# Side-chain chemistry at an antibody interface with an HMA domain

A protein surface that mixes aliphatic side chains with carboxylates poses a chemical problem: a binder must cover the nonpolar groups without stripping water from charges it cannot pair. The target here, an HMA domain-containing protein from Sphingobacteriaceae, presents such a surface, and the binder is an antibody Fv.

Target sequence: MSDIIMQKFEHVLIFKTSIEDSNCKHKVARVLDQLGTIETWSVDLSDEDYVLRVVSSTLSSDDIMELVHGCGFECEILS

Starting Fv: VH: QVQLVESGGGVVQPGRSLRLSCAASGFTLSDYSAHWVRQAPGKGLEWVAVIAVDIDKIYYTDSVKGRFTISRDNSKNTLYLQMNTLRAEDTAVYYCARQENPLDLYDGLYMDVWGKGTTVTVSS VL: DIQMTQSPSSLSASVGDRVTITCRASQSVLGYLNWYQQKPGKAPKLLIYASDYLDSGVPSRFSGSGSGTDFTLTISSLQPEDFATYYCQQLLYYPVTFGGGTKVEIK

All structures and binding outcomes below come from computation, and none has been measured. Numbering is sequential along each chain rather than following an antibody scheme. Binder residues are marked heavy or light, and each round is compared with the working design, the best so far.

## The light-chain loops

Round 1 makes light Leu92→Tyr in CDR-L3 and comes out behind in the prediction. Neither the starting design nor this variant has a reliable placement on the target, so contacts cannot explain the difference.

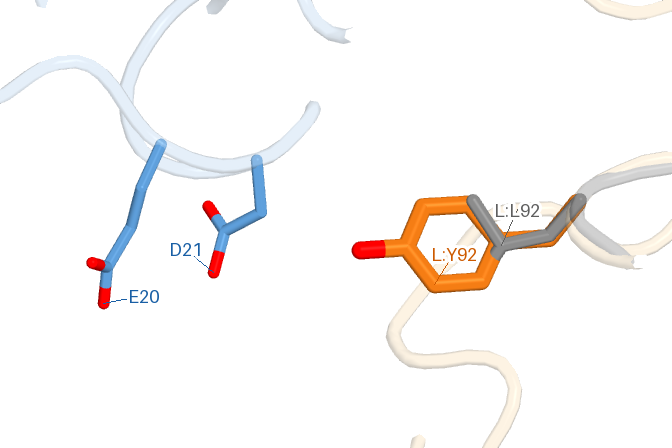
Light Leu92→Tyr with target Glu20 and Asp21, the old binder overlaid on the new pose; in close-ups, old side chains are gray, new ones orange and target residues blue. Each close-up shows one of several predicted models, with close polar atoms joined by dashes; the description keeps to bonds found in a majority of the models.

Round 2 combines light Tyr93→Phe and Val96→Gly, both in CDR-L3. Predicted binding is stronger, and this becomes the working design. A defined pose emerges, with light Phe93 against target Val31, Gln34 and Leu35, while light Gly96 makes no lasting contact. A ring without a hydroxyl plausibly suits this largely nonpolar patch, although either substitution could be responsible.

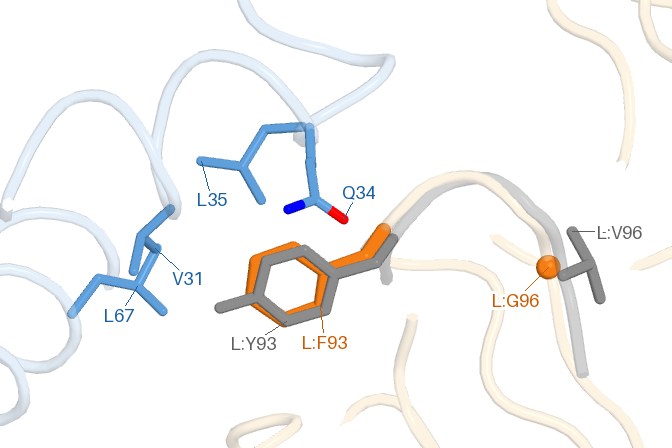
Light Tyr93→Phe and Val96→Gly with target Val31, Gln34, Leu35 and Leu67.

In round 3, light Leu30→Phe in CDR-L1 is predicted to impair binding severely. The leucine rests against Asp63, Glu66 and Leu67 on a target helix, and with phenylalanine the pose becomes uncertain. Both side chains are hydrophobic, so the ring's size or shape is the likely obstacle.

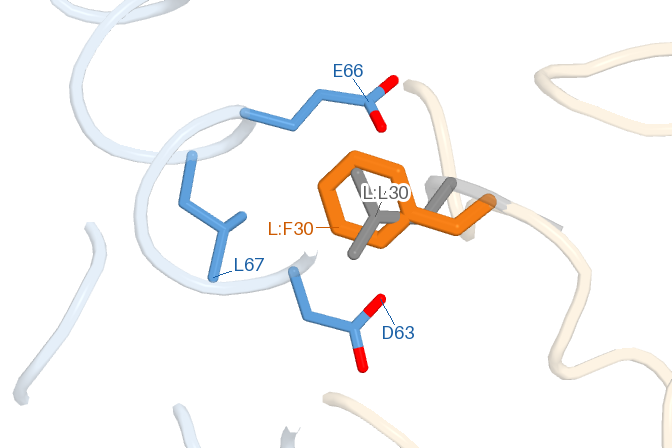
Light Leu30→Phe with target Asp63, Glu66 and Leu67.

Round 4 tests light Ser28→Asp, also in CDR-L1, which is predicted to bind worse. The serine has no persistent contact, yet the variant loses its defined pose. An added carboxylate may be repelled by nearby target Glu66.

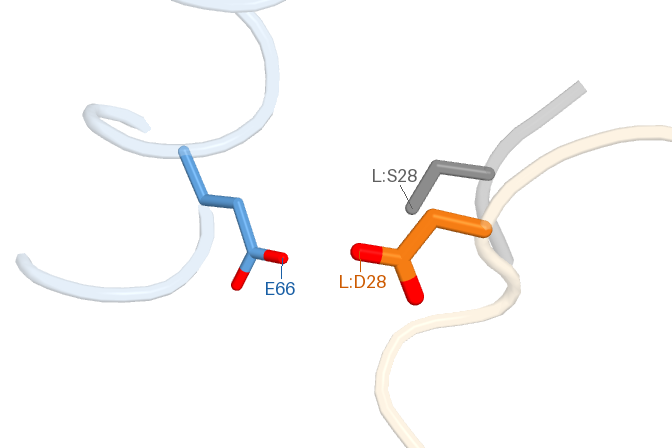
Light Ser28→Asp with target Glu66.

Round 5 pairs heavy Asp54→Lys in CDR-H2 with light Tyr94→Leu in CDR-L3. Predicted binding is about level, and neither is kept. Heavy position 54 has no stable contact in either form. Light Leu94, like the tyrosine, lies against target Gly36 and forms a backbone-to-backbone hydrogen bond with target Gln34, a bond that needs no aromatic ring.

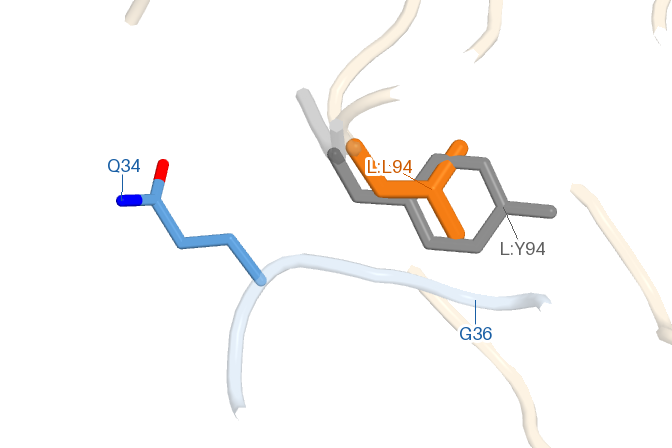
Light Tyr94→Leu with target Gln34 and Gly36.

With light Leu30→Gln and Leu92→Met, round 6 falls far behind in the prediction. Light Leu30 had covered the target helix and light Leu92 had met target Leu35 and Leu59; the variant cannot be placed reliably. Glutamine adds polarity and methionine flexibility, and either might loosen a fit made by branched nonpolar side chains.

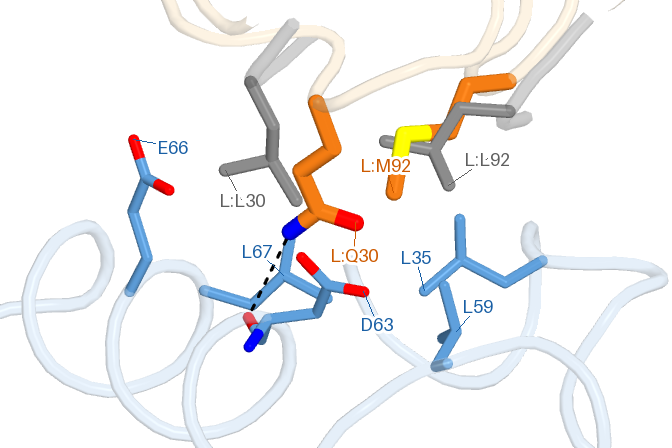
Light Leu30→Gln and Leu92→Met with target Leu35, Leu59, Asp63, Glu66 and Leu67.

## The heavy-chain loops and their light-chain neighbours

Round 7 introduces heavy Leu103→Arg and Leu109→Ile in CDR-H3. The pair is predicted to improve binding and joins the working design. Heavy Leu103 only grazed target Gln7, and the arginine finds no regular partner. Heavy Ile109 keeps the leucine's contact with target Thr58 and adds Thr37. Its β-branched shape may fit these threonines better, though the arginine could also help on an acidic target.

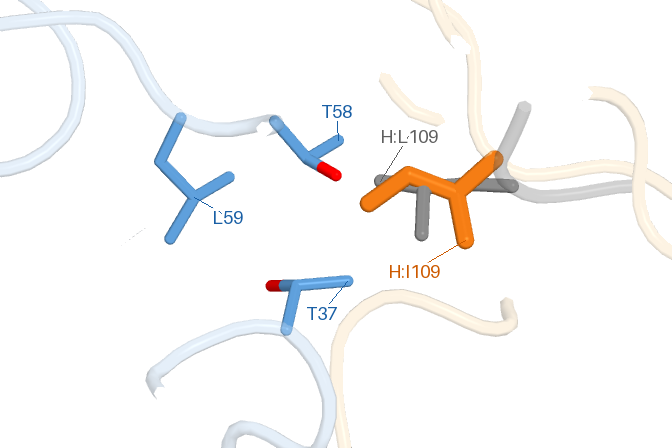
Heavy Leu109→Ile with target Thr37, Thr58 and Leu59.

Round 8 combines heavy Ile55→Thr in CDR-H2 with the reversion light Phe93→Tyr, and predicted binding is weaker. Heavy position 55 loses its contact with target Glu39. Light Tyr93 keeps the same neighbours, but the pose shifts and light Leu92 leaves target Leu59. A poorly accommodated hydroxyl would agree with round 2, but the effect is not isolated.

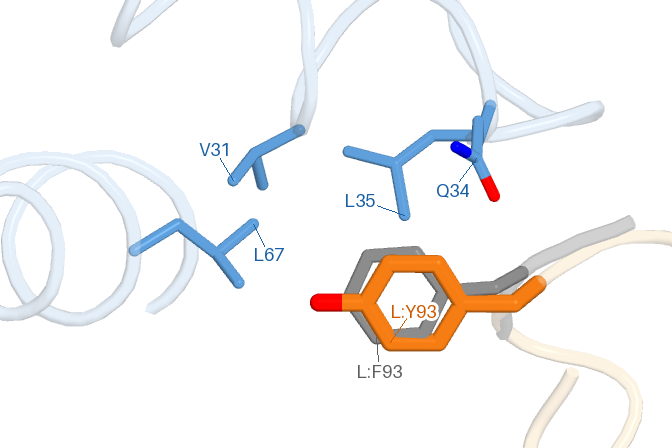
Light Phe93→Tyr with target Val31, Gln34, Leu35 and Leu67.

In round 9, heavy Ala52→Leu in CDR-H2 accompanies light Phe93→Leu and Tyr94→Gly. The variant is predicted to bind much worse, and its pose is unresolved. Heavy Ala52 had just reached target Gly36, where leucine might crowd. The light substitutions remove the ring covering target Val31 and Leu35 and probably loosen the backbone that bonds to Gln34.

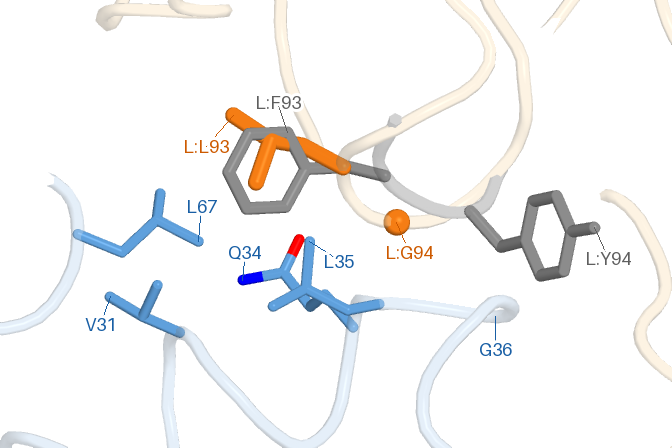
Light Phe93→Leu and Tyr94→Gly with target Val31, Gln34, Leu35, Gly36 and Leu67, the variant overlaid on the earlier pose.

Round 10, heavy Asp54→Glu with light Ser28→Lys, comes out behind in the prediction. In the working design heavy Asp54 now hydrogen-bonds to target Ser57. The longer glutamate instead lies against target Glu39, suggesting repulsion between like charges. Light Lys28 merely brushes target Glu66, and although the shifted pose brings heavy Asn101 onto target Thr58, this evidently does not compensate.

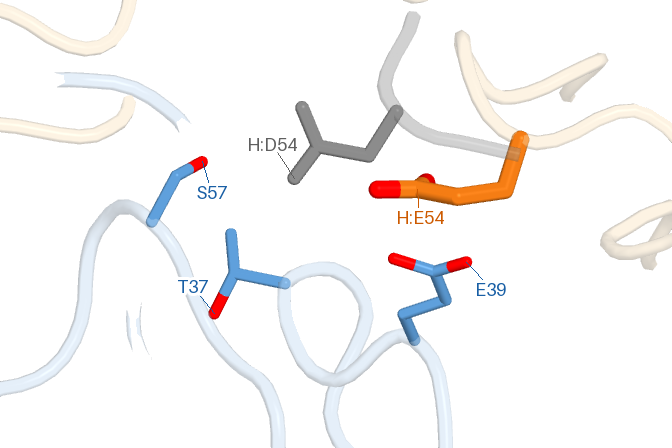
Heavy Asp54→Glu with target Thr37, Glu39 and Ser57.

Round 11 makes heavy Lys57→Val in CDR-H2 and light Leu92→Asp. Predicted binding is far weaker, with no dependable pose. Heavy Lys57 had lightly touched target Ile38 and Glu39, so a positive charge disappears beside an acid. Aspartate at light 92 would face target Leu35 and Leu59, probably losing hydration without gaining a partner.

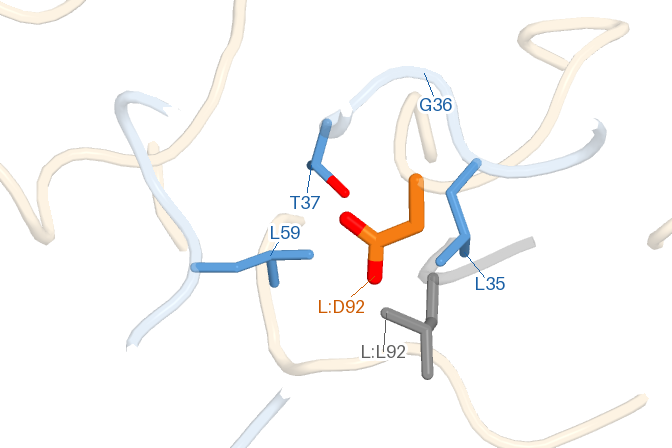
Light Leu92→Asp with target Leu35, Gly36, Thr37 and Leu59.

Heavy Asp107→Leu in CDR-H3 and light Leu92→Thr, tested in round 12, are predicted to impair binding. Heavy position 107 loses a faint contact with target Thr58. Light Thr92 only skims target Gln34, Leu35 and Gly36, and heavy Ile109 leaves Thr58 as the pose shifts. Contacts appear elsewhere, including hydrogen bonds from heavy Tyr59 to the target Asp33 backbone and light Ser28 to target Glu66, but apparently cannot replace the lost nonpolar fit.

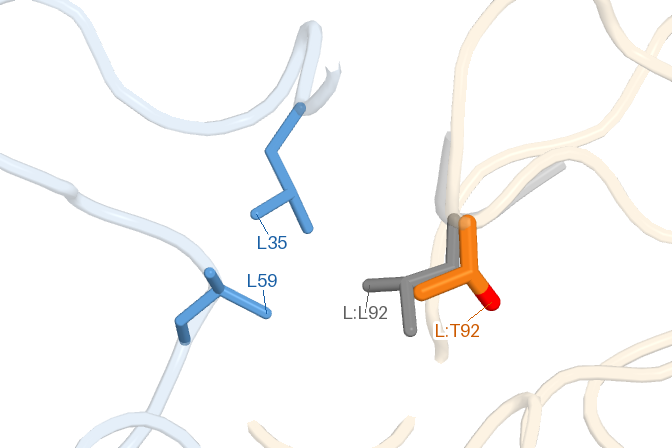
Light Leu92→Thr with target Leu35 and Leu59.

Round 13 brings together heavy Ala52→Val, Asp54→Lys and Asp107→Arg. It comes out ahead in the prediction, and all are carried forward. The pose shifts, but direct contacts explain little: heavy Val52 still only grazes target Gly36, heavy Lys54 gives up the bond to target Ser57, and heavy Arg107 has no settled partner. Exchanging acids for bases may improve longer-range attraction to the acidic surface.

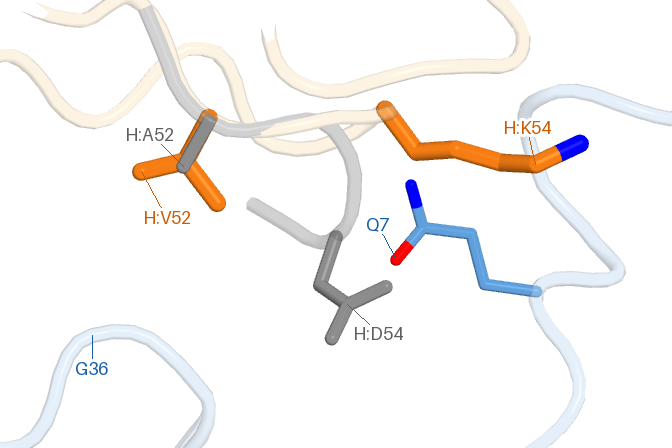
Heavy Ala52→Val and Asp54→Lys with target Gln7 and Gly36, the old binder overlaid on the new pose.

In round 14, heavy Arg103→Pro with light Tyr32→Ile in CDR-L1 is predicted to bind far worse. The Fv adopts a different pose, with heavy position 103 moving from a slight contact with target Glu10 to equally slight ones with Thr37 and Thr58. Light Tyr32 had lain against target Leu59 and Asp63 and hydrogen-bonded to the latter; isoleucine does neither. That loss is a plausible cause, though proline may also distort CDR-H3.

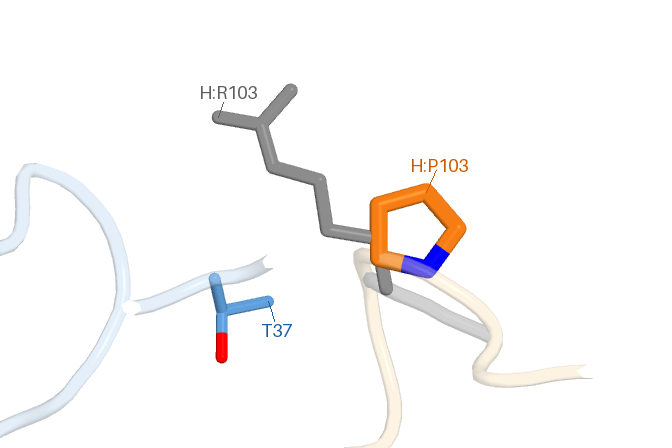
Heavy Arg103→Pro with target Thr37, the old binder overlaid on the new pose.

## CDR-L3 and the adjoining contacts

Round 15 makes light Leu92→Tyr and Tyr94→Asn, and predicted binding is much weaker. Light Tyr92 retains the leucine's contact with target Leu35 and its backbone bond to Gly36, adding both kinds of contact with Thr37. Light Asn94 keeps the bond to target Gln34 but leaves Gly36. In the shifted pose, heavy CDR-H3 gains backbone bonds to target Thr58, while light Leu30 loses target Glu66 and Leu67 and light Phe93 loses target Val31. Extra hydrogen bonds seem a poor exchange for this packing.

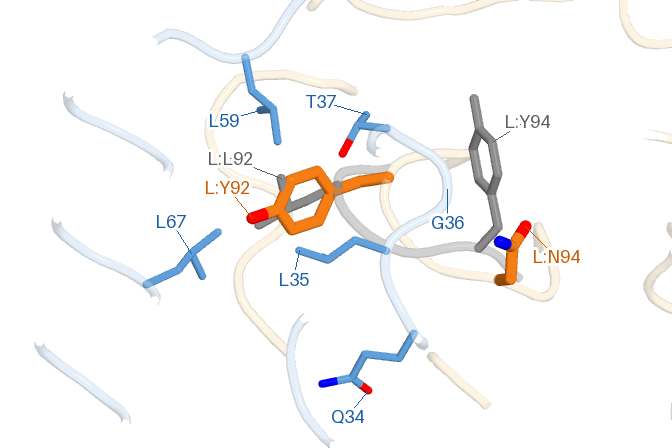
Light Leu92→Tyr and Tyr94→Asn with target Gln34, Leu35, Gly36, Thr37, Leu59 and Leu67.

Round 16, light Leu92→Ala with Phe93→Pro, lands far behind in the prediction and leaves the pose undefined. Both original side chains covered target Leu35. Their replacements offer much less nonpolar surface, and proline may disturb the loop backbone that bonds to target Gln34 and Gly36.

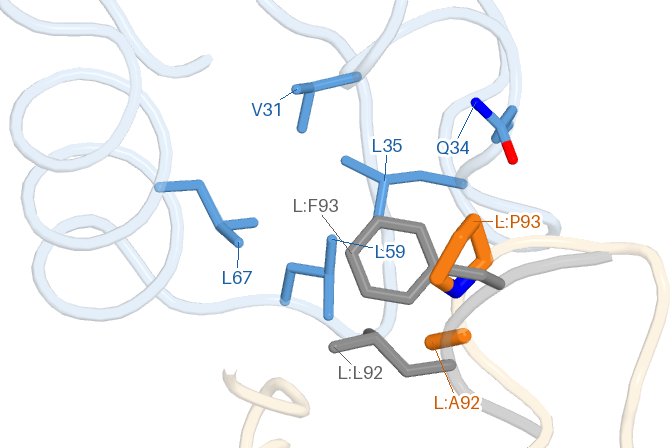
Light Leu92→Ala and Phe93→Pro with target Val31, Gln34, Leu35, Leu59 and Leu67, the variant overlaid on the earlier pose.

Round 17 tests light Tyr94→Leu alone. It is predicted to bind better and is retained. Its contacts with target Gln34 and Gly36 are unchanged, but heavy Lys54 now forms a salt bridge with target Glu39. The smaller side chain may let the neighbouring heavy loop settle. The same leucine and lysine made no appreciable difference in round 5, so the benefit seems to depend on the intervening substitutions.

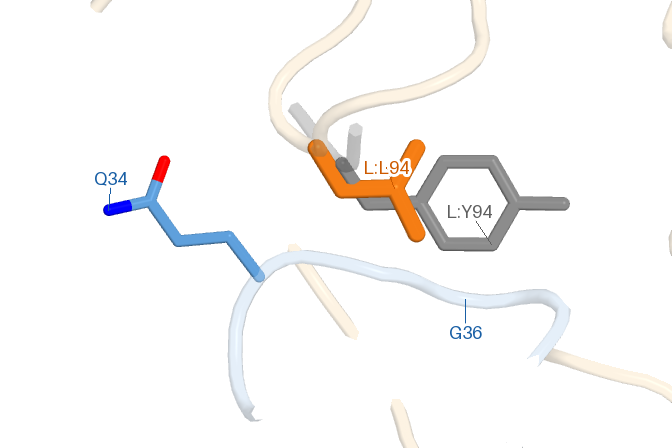
Light Tyr94→Leu with target Gln34 and Gly36.

Round 18 combines heavy Ser33→Asp in CDR-H1, Ile55→Thr and Leu105→Val in CDR-H3. Predicted binding is essentially unchanged, and the working design stands. Heavy positions 33 and 105 stay clear of the target, and heavy Thr55 preserves the contact with target Glu39, unlike in round 8. New polar contacts, from heavy Lys54, Asn101 and Arg107 to target Ser57, Thr58 and Glu66 respectively, bring no evident net gain.

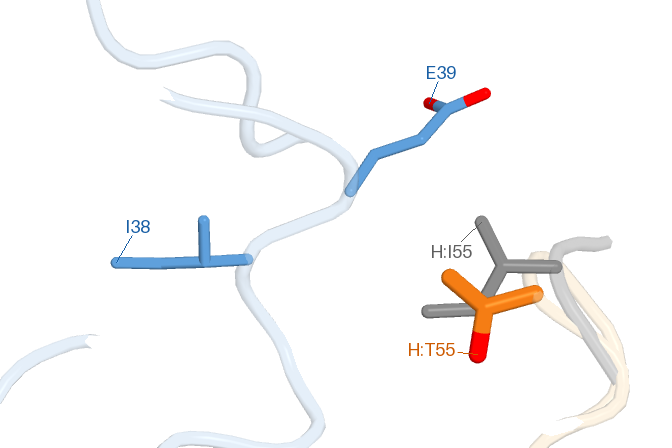
Heavy Ile55→Thr with target Ile38 and Glu39.

## The assembled interface

The best design is that of round 17, with a confidently modelled interface and far stronger predicted binding than the start. It carries heavy Ala52→Val, Asp54→Lys, Leu103→Arg, Asp107→Arg and Leu109→Ile, and light Tyr93→Phe, Tyr94→Leu and Val96→Gly.

Final Fv: VH: QVQLVESGGGVVQPGRSLRLSCAASGFTLSDYSAHWVRQAPGKGLEWVAVIVVKIDKIYYTDSVKGRFTISRDNSKNTLYLQMNTLRAEDTAVYYCARQENPRDLYRGIYMDVWGKGTTVTVSS VL: DIQMTQSPSSLSASVGDRVTITCRASQSVLGYLNWYQQKPGKAPKLLIYASDYLDSGVPSRFSGSGSGTDFTLTISSLQPEDFATYYCQQLLFLPGTFGGGTKVEIK

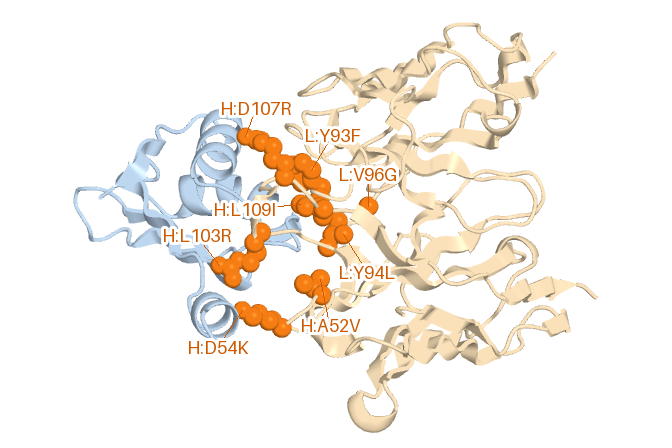
The final complex, with the target pale blue, the binder pale orange and side chains that differ from the start as orange spheres.

The predictions favor a closely fitted nonpolar centre. Light Leu92 and Phe93 cover target Leu35, light Leu94 lies on target Gly36 while bonding to the Gln34 backbone, and light Leu30 meets the helix around target Leu67. Light Tyr32 offers both a ring for target Leu59 and a hydrogen bond to Asp63, and heavy Ile109 supplies a branched side chain for target Thr37 and Thr58.

Around this centre, the predictions favor bases facing the target's acids: heavy Lys54 pairs with Glu39, and heavy Arg107 with Asp63. Heavy Ile55, Tyr59 and Asn101 add contacts with target Glu39, the Asp33 backbone and Thr58, respectively.

They disfavor a ring at light 30, an acid at light 28 and tyrosine at light 92. On less direct evidence from combined substitutions, they also argue against other replacements of light Leu92, removing the ring at light 32 or 93, and placing glutamate beside target Glu39. Added hydrogen bonds are not predicted to help when they come at the expense of the central packing.